Student: A histidine in an Arg-His-Gly motif marks this site on a phosphohistidine phosphatase from Alphaproteobacteria.

The target sequence is: MLTDLILFRHGKAVRPHEARDDFSRGLTPRGRLQAAAQASRLKEAGCDLQLALVSTALRAAETWDACRPVFPDAQVHLSRPLYLAAPSIYLNAAKTAKASRVMIIAHDPGLHELARSLMKGDTGQDRGQTSLREHLPTSGVAWFCADPEASSGFKLKQFWAPEPVSA

The starting minibinder, 78 residues long, is: SSERIFRYRLASGTKVEIPEKDLPKLRKLASEYSKNKAQGNKAEAAKKEEALAKYFRKKGLNLTEEDIEEVVEELEDI

Co-folded model of the target and the binder:
Amino acid sequence: MLTDLILFRHGKAVRPHEARDDFSRGLTPRGRLQAAAQASRLKEAGCDLQLALVSTALRAAETWDACRPVFPDAQVHLSRPLYLAAPSIYLNAAKTAKASRVMIIAHDPGLHELARSLMKGDTGQDRGQTSLREHLPTSGVAWFCADPEASSGFKLKQFWAPEPVSA
Amino acid sequence: SSERIFRYRLASGTKVEIPEKDLPKLRKLASEYSKNKAQGNKAEAAKKEEALAKYFRKKGLNLTEEDIEEVVEELEDI
């Protein structure tokens, strides 16, 4: 039974002229640092990750590489169907993965639309819903927990935008 | 209906909303803009910038060059 769903937008990627194609665009140094910091925030907040489902785009795979030291016991599945996928693809992948605490590292707009869908009917205290509804940045992390009282079946536990890199 | 929308708020405060069906075209324009600009192909980069600006003008948004740069980066970051 899926109890925790973490939506993790890949970190900042290199510009198109710096890579052979979109699929092969990897992370900038800033993107890697931000992804690692966000993984640490998850761990410090008590995330006990079992499985990462990761788009095969290089920027997503490298985001997981930055997160892996924080979650050494988590399994990883690199999945081509998650590349630029629709929200239903992300949700179905998590629900069928036979793990309770699952992270998805992937892309907008699908991840952001999934986050917005999961927050529908969440009328409780603002835990980042207002900010997340507006934008899910690169290296942004949205942690949802199962809630049978919620109309979507989930509620937002935490949302963190990455900290800006100092000038 | 449930057309999926890419949403972004510019530093100016302007909200940009792009239907998912338009993203492939706009991502291609953004990538071509960035590549031509990096290569010094000013005339071709200007054509791509104008194509992006025209798309948003049809939506009622008069984006500055700086706004277009922000949109290009967000489209690239998908």
């Amino acid at each position: 039974m899926l109890t925790d769903l973490i939506l993790f937008r890949h970190g900042k990627a290199v510009r198109p002229h710096e890579a052979r194609d979109d699929f092969s665009r990897g992370l900038t140094p800033r993107g890697r640092l931000q992804a690692a910091a966000q993984a640490s925030r998850l761990k410090e907040a008590g995330c006990d990750l079992q499985l990462a489902l990761v788009s095969t785009a290089l920027r997503a795979a490298e985001t997981w590489d930055a997160c892996r030291p924080v979650f050494p016991d988590a399994q990883v599945h690199l999945s081509r169907p998650l590349y630029l996928a629709a929200p239903s693809i992300y949700l179905n992948a998590a629900k069928t993965a036979k793990a309770s605490r699952v992270m998805i590292i992937a892309h907008d707009p699908g991840l952001h639309e999934l986050a917005r869908s999961l927050m529908k009917g969440d009328t409780g205290q603002d835990r980042g819903q207002t900010s997340l509804r507006e934008h899910l940045p690169t290296s942004g992390v949205a942690w949802f927990c199962a809630d049978p009282e919620a109309s979507s079946g989930f509620k937002l536990k935490q949302f963190w935008a990455p900290e800006p890199v100092s000038a | 209906s449930s057309e999926r929308i890419f949403r972004y708020r510019l530093a100016s405060g302007t909200k940009v909303e792009i239907p998912e069906k338009d993203l492939p075209k706009l991502r291609k324009l953004a990538s071509e803009y960035s590549k031509n600009k990096a290569q010094g192909n000013k005339a071709e980069a200007a054509k791509k910038e104008e194509a992006l600006a025209k798309y948003f003008r049809k939506k009622g948004l008069n984006l500055t060059e700086e706004d277009i740069e922000e949109v290009v980066e967000e489209l690239e970051d998908i």

How is each variant judged?

Tutor: Against the parent, the best design so far. Every structure and outcome comes from a computational model's assessment of the interface, with nothing measured in a lab.

Student: What does the binder substitution Y8I do?

Tutor: Predicted affinity rises sharply, and this becomes the parent. In the first strand, Y8 rests against target H135, whereas isoleucine only grazes E134 and H135. The smaller side chain may let its neighbours settle: binder R9 now meets target H135, binder K15 meets target E134, and binder E74 forms a salt bridge with target R9.

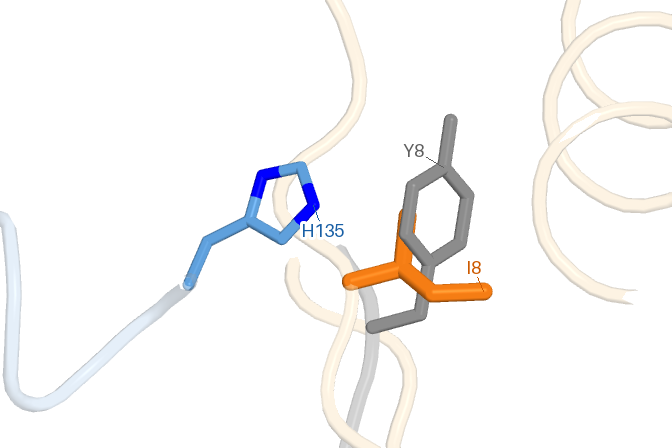
Y8I beside target H135, with the old side chain gray, the new one orange and target residues blue. The close-ups each come from a single predicted structure, whose polar contacts are dashed; the text goes by what most predictions agree on, which may be fewer bonds.

Student: And R7Y, next door?

Tutor: It is predicted to impair binding severely. Tyrosine still lies against target H112 and R116 and adds hydrogen bonds, but gives up arginine's salt bridge to target E113. That pairing probably matters more than relieving repulsion from R116.

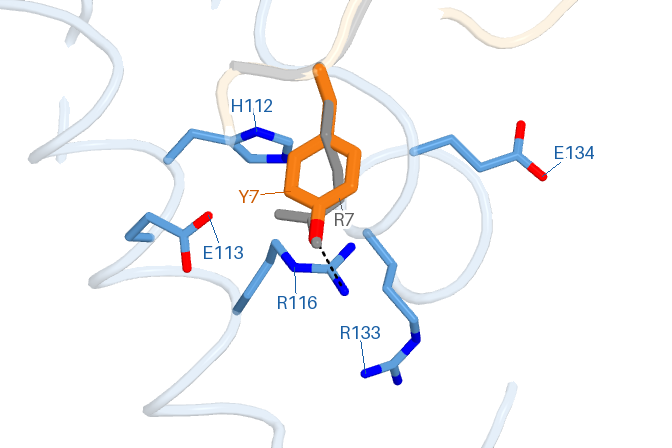
R7Y among target H112, E113 and R116.

Student: What about S34M/I78E?

Tutor: Predicted affinity falls steeply. In the parent, S34 in the first helix hydrogen-bonds to target R15, and the backbone of terminal I78 to target R59. The variant cannot be placed reliably, so contacts offer no explanation, and neither substitution can be singled out.

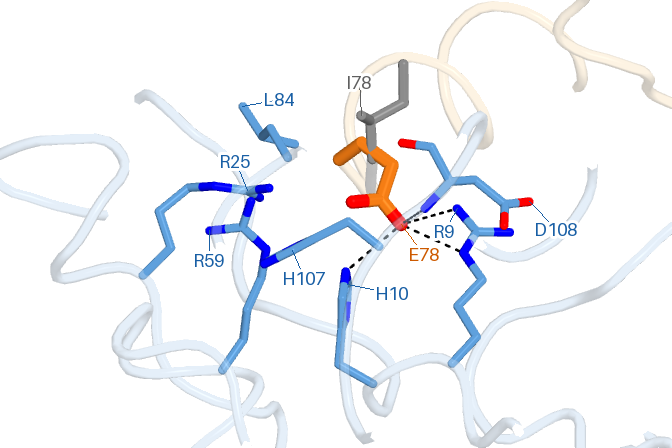
I78E with target R9, H10, R25 and R59.

Student: How does E73D/E76Q fare, in the third helix?

Tutor: Predicted affinity falls. D73 forms salt bridges with target K12 and R15, which E73 only brushes, but Q76 loses glutamate's bridge to R15, and binder S34 loses its bond there too. The trade seems unfavourable, though each substitution's share is unknown.

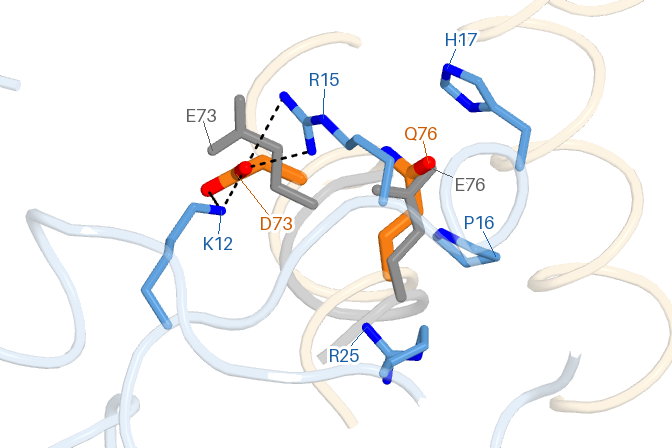
E73D/E76Q near target K12, R15, P16 and R25.

Student: And T64D/E74D?

Tutor: There is a large fall in predicted affinity. Loop position 64 has no lasting target contact either way. E74 pairs with target R9 and hydrogen-bonds to target H135, while the shorter aspartate hardly reaches that arginine. Lost reach is a plausible cause, although T64D may contribute.

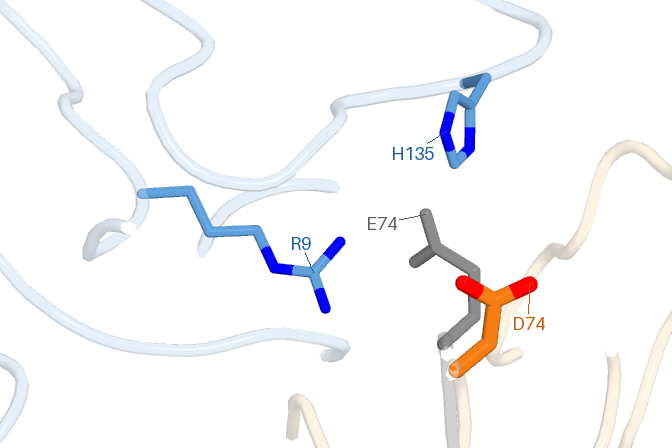
E74D with target R9 and H135.

Student: What happens with D77S, near the binder's end?

Tutor: Predicted affinity falls a long way. Serine keeps the backbone hydrogen bonds to target R9 and H10. It loses aspartate's contact with target K12 and T138, the salt bridges to K12 and R25, and a hydrogen bond to the A13 backbone. It appears too small for this pocket.

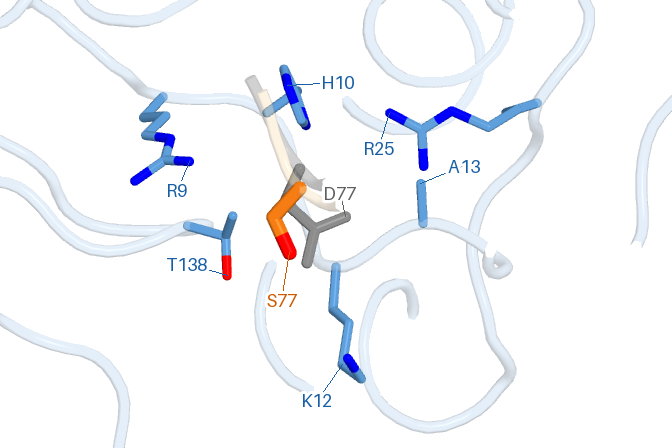
D77S among target K12, A13, R25 and T138.

Student: And S34Y?

Tutor: This is predicted to impair binding greatly. Serine's hydrogen bond to target R15 gives way to a ring lying against R15 and H17. Binder S31 and A38 lose touch with target P16 and H17, respectively, suggesting that the bulk pushes the helix away.

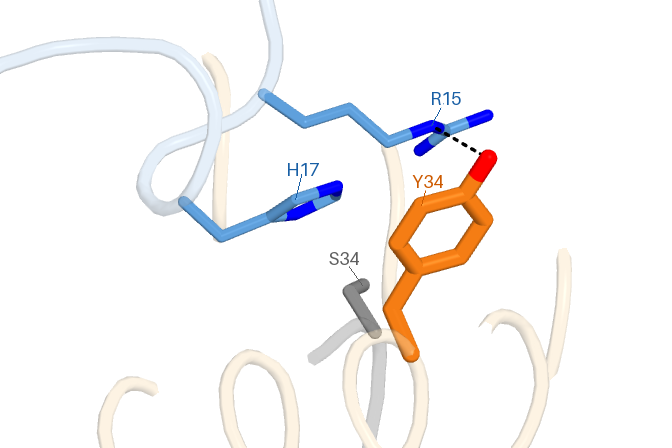
S34Y beside target R15 and H17.

Student: What does K15R do in the second strand?

Tutor: Predicted affinity falls. Both side chains touch target E134 and form a salt bridge with it, and binder R7 even gains a backbone hydrogen bond to target H135. The contacts don't explain this result.

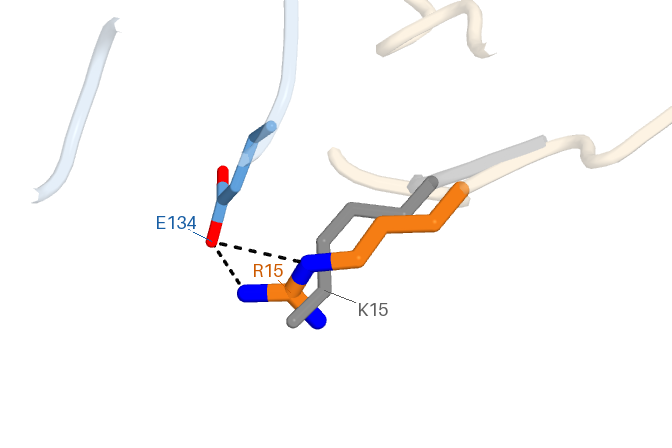
K15R next to target E134.

Student: And R9I, in the binder's first strand?

Tutor: Predicted affinity falls sharply. Isoleucine touches target E134 and H135 but cannot keep arginine's salt bridge to E134. Binder E74 and D77 also lose their hydrogen bonds to target H135 and A13, so the arginine may help position a wider network.

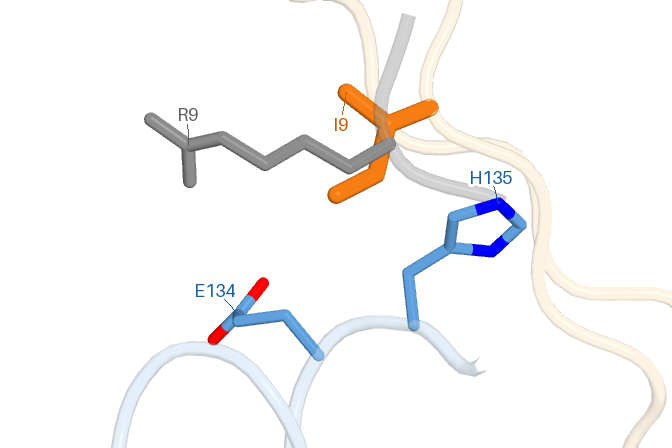
R9I with target E134 and H135.

Student: What about D77N?

Tutor: It is predicted to improve binding, and joins Y8I in the parent. Asparagine gives up the salt bridges to target K12 and R25, yet keeps the backbone bonds, the fit against K12 and T138, and the hydrogen bond to A13. Taken with serine, this suggests that shape and hydrogen bonding matter more here than charge.

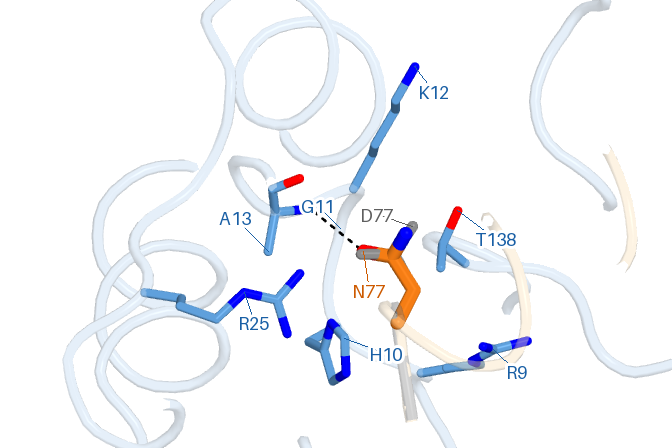
D77N among target K12, A13, R25 and T138.

Student: How does R9N/E74Q compare?

Tutor: Predicted affinity falls far below the parent's. Binder position 9 loses its salt bridge to target E134 and hydrogen bonds to S131, while Q74 only skims target R9 and H135. Removing these charge pairs is the likely cost, but their effects aren't separated.

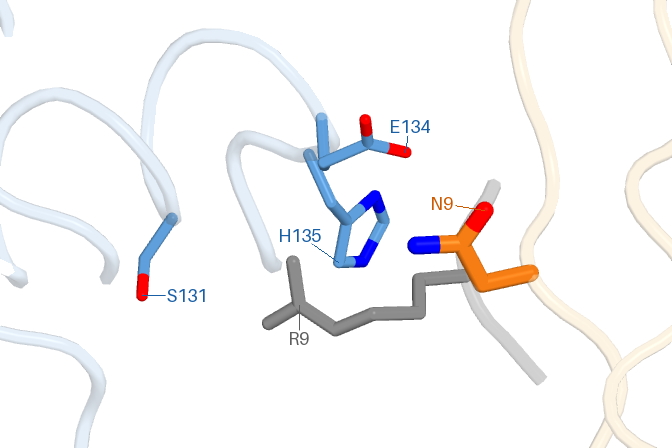
R9N near target S131, E134 and H135.

Student: And S31D, in the first helix?

Tutor: Predicted affinity is essentially unchanged, so the parent stays. Either residue sits against target P16, and the added charge finds no partner. Binder N77 slips away from target K12 at no evident cost.

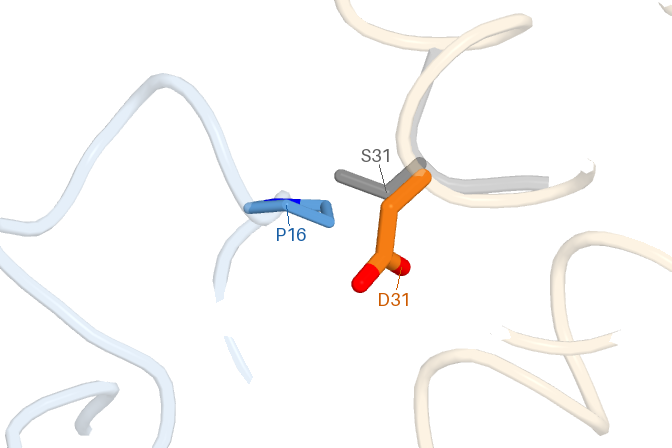
S31D beside target P16.

Student: What comes of R4Y/E73D?

Tutor: Predicted affinity rises, and both substitutions enter the parent. At loop position 4, tyrosine loses arginine's hydrogen bond to the target A85 backbone, keeps contact with A86, P87 and E113, and adds P109. Aromatic rings often suit proline surfaces. D73 keeps the salt bridge to target K12 with less packing. Neither substitution appears alone, so the credit belongs to the pair.

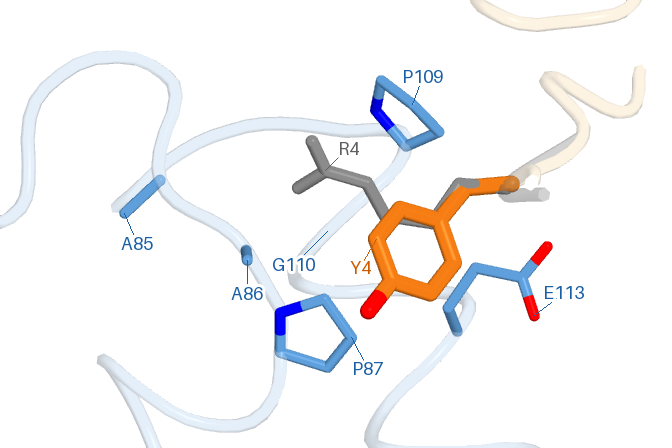
R4Y with target A85, A86, P87, P109 and E113.

Student: And R27N/I78H?

Tutor: The pair is predicted to impair binding. In the first helix, R27 forms a salt bridge with target D22, despite the positive R25 and R59 nearby; asparagine makes no persistent contact. H78 adds bonds to target D22 and H107 and touches L84. Either those gains fail to replace the bridge, or histidine carries its own cost.

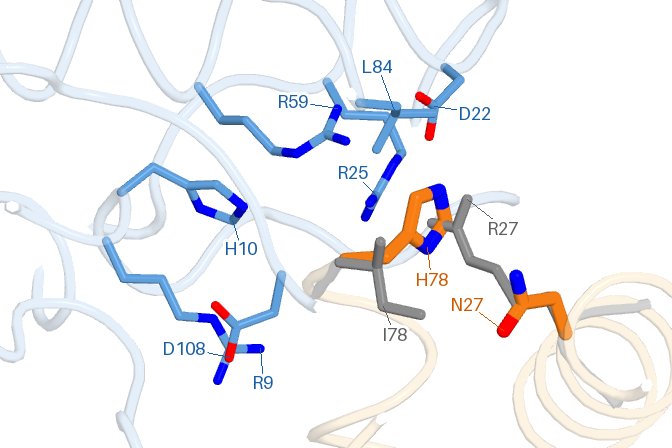
R27N/I78H among target D22, R25, R59 and L84.

Student: What does Y4T do?

Tutor: Predicted affinity holds about level, and the parent keeps tyrosine. Threonine leaves target A86 and P87 but still touches P109 and E113, so a ring seems unnecessary here.

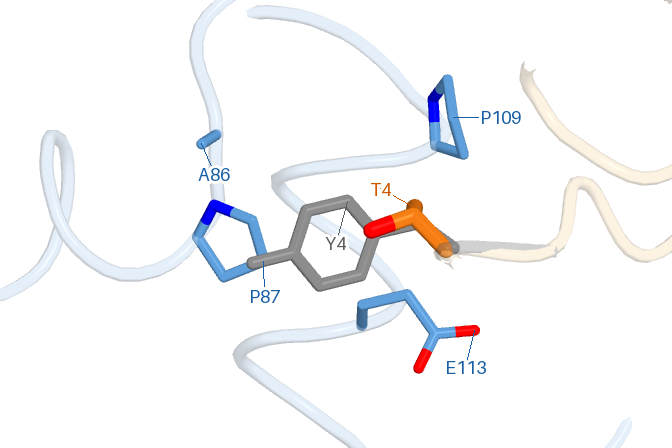
Y4T near target A86, P87, P109 and E113.

Student: And F6Q, in the first strand?

Tutor: Little change in binding is predicted, so F6 stays. Phenylalanine covers target D108 and P109. Glutamine leaves P109 but hydrogen-bonds to D108, apparently an even exchange.

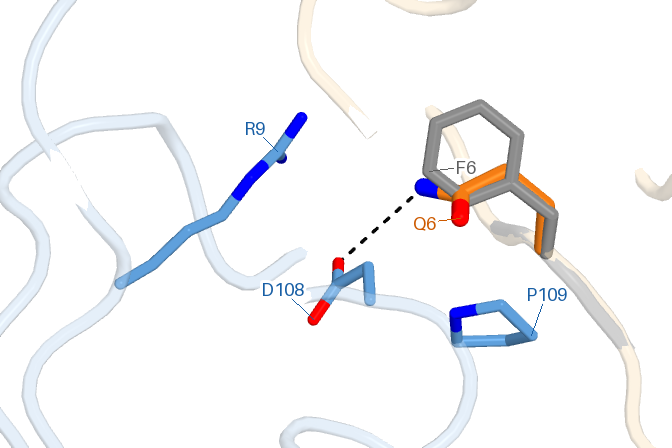
F6Q with target R9, D108 and P109.

Student: Which design is best overall?

Tutor: The one carrying R4Y/Y8I/E73D/D77N, which is predicted to bind far better than the start and has a confidently modelled interface.

Its sequence is: SSEYIFRIRLASGTKVEIPEKDLPKLRKLASEYSKNKAQGNKAEAAKKEEALAKYFRKKGLNLTEEDIEEVVDELENI

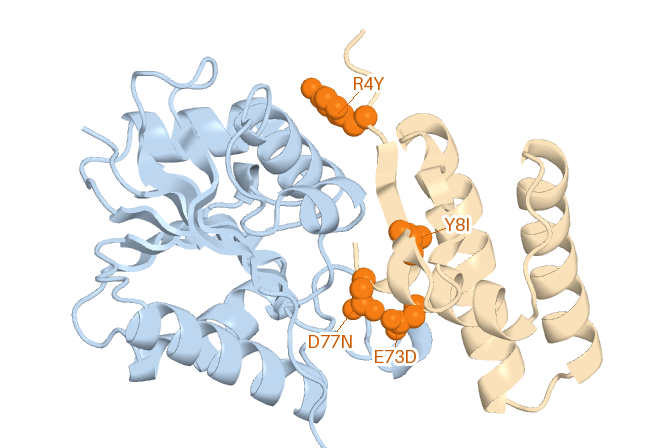
The final complex, with the target pale blue, the binder pale orange and side chains changed from the start as orange spheres.

Student: So what does this target want from a binder?

Tutor: The predictions favor matched charges along the binder's strands: R7 facing target E113, and R9 and K15 facing target E134. Between those arginines, isoleucine is much preferred to tyrosine at position 8.

In the binder's third helix, they favor glutamate at 74, long enough to reach target R9 and H135, and asparagine at 77, bonding to the target A13 backbone. Binder E76 and R27 look worth keeping, though the evidence for them, as for E74, comes from paired substitutions. Y4 and D73 are favored together, while threonine at 4, glutamine at 6 and aspartate at 31 are tolerated.

The predictions argue against bulk at binder position 34, serine at 77, arginine at 15, and trading the salt bridges at 7 and 9 for uncharged contact.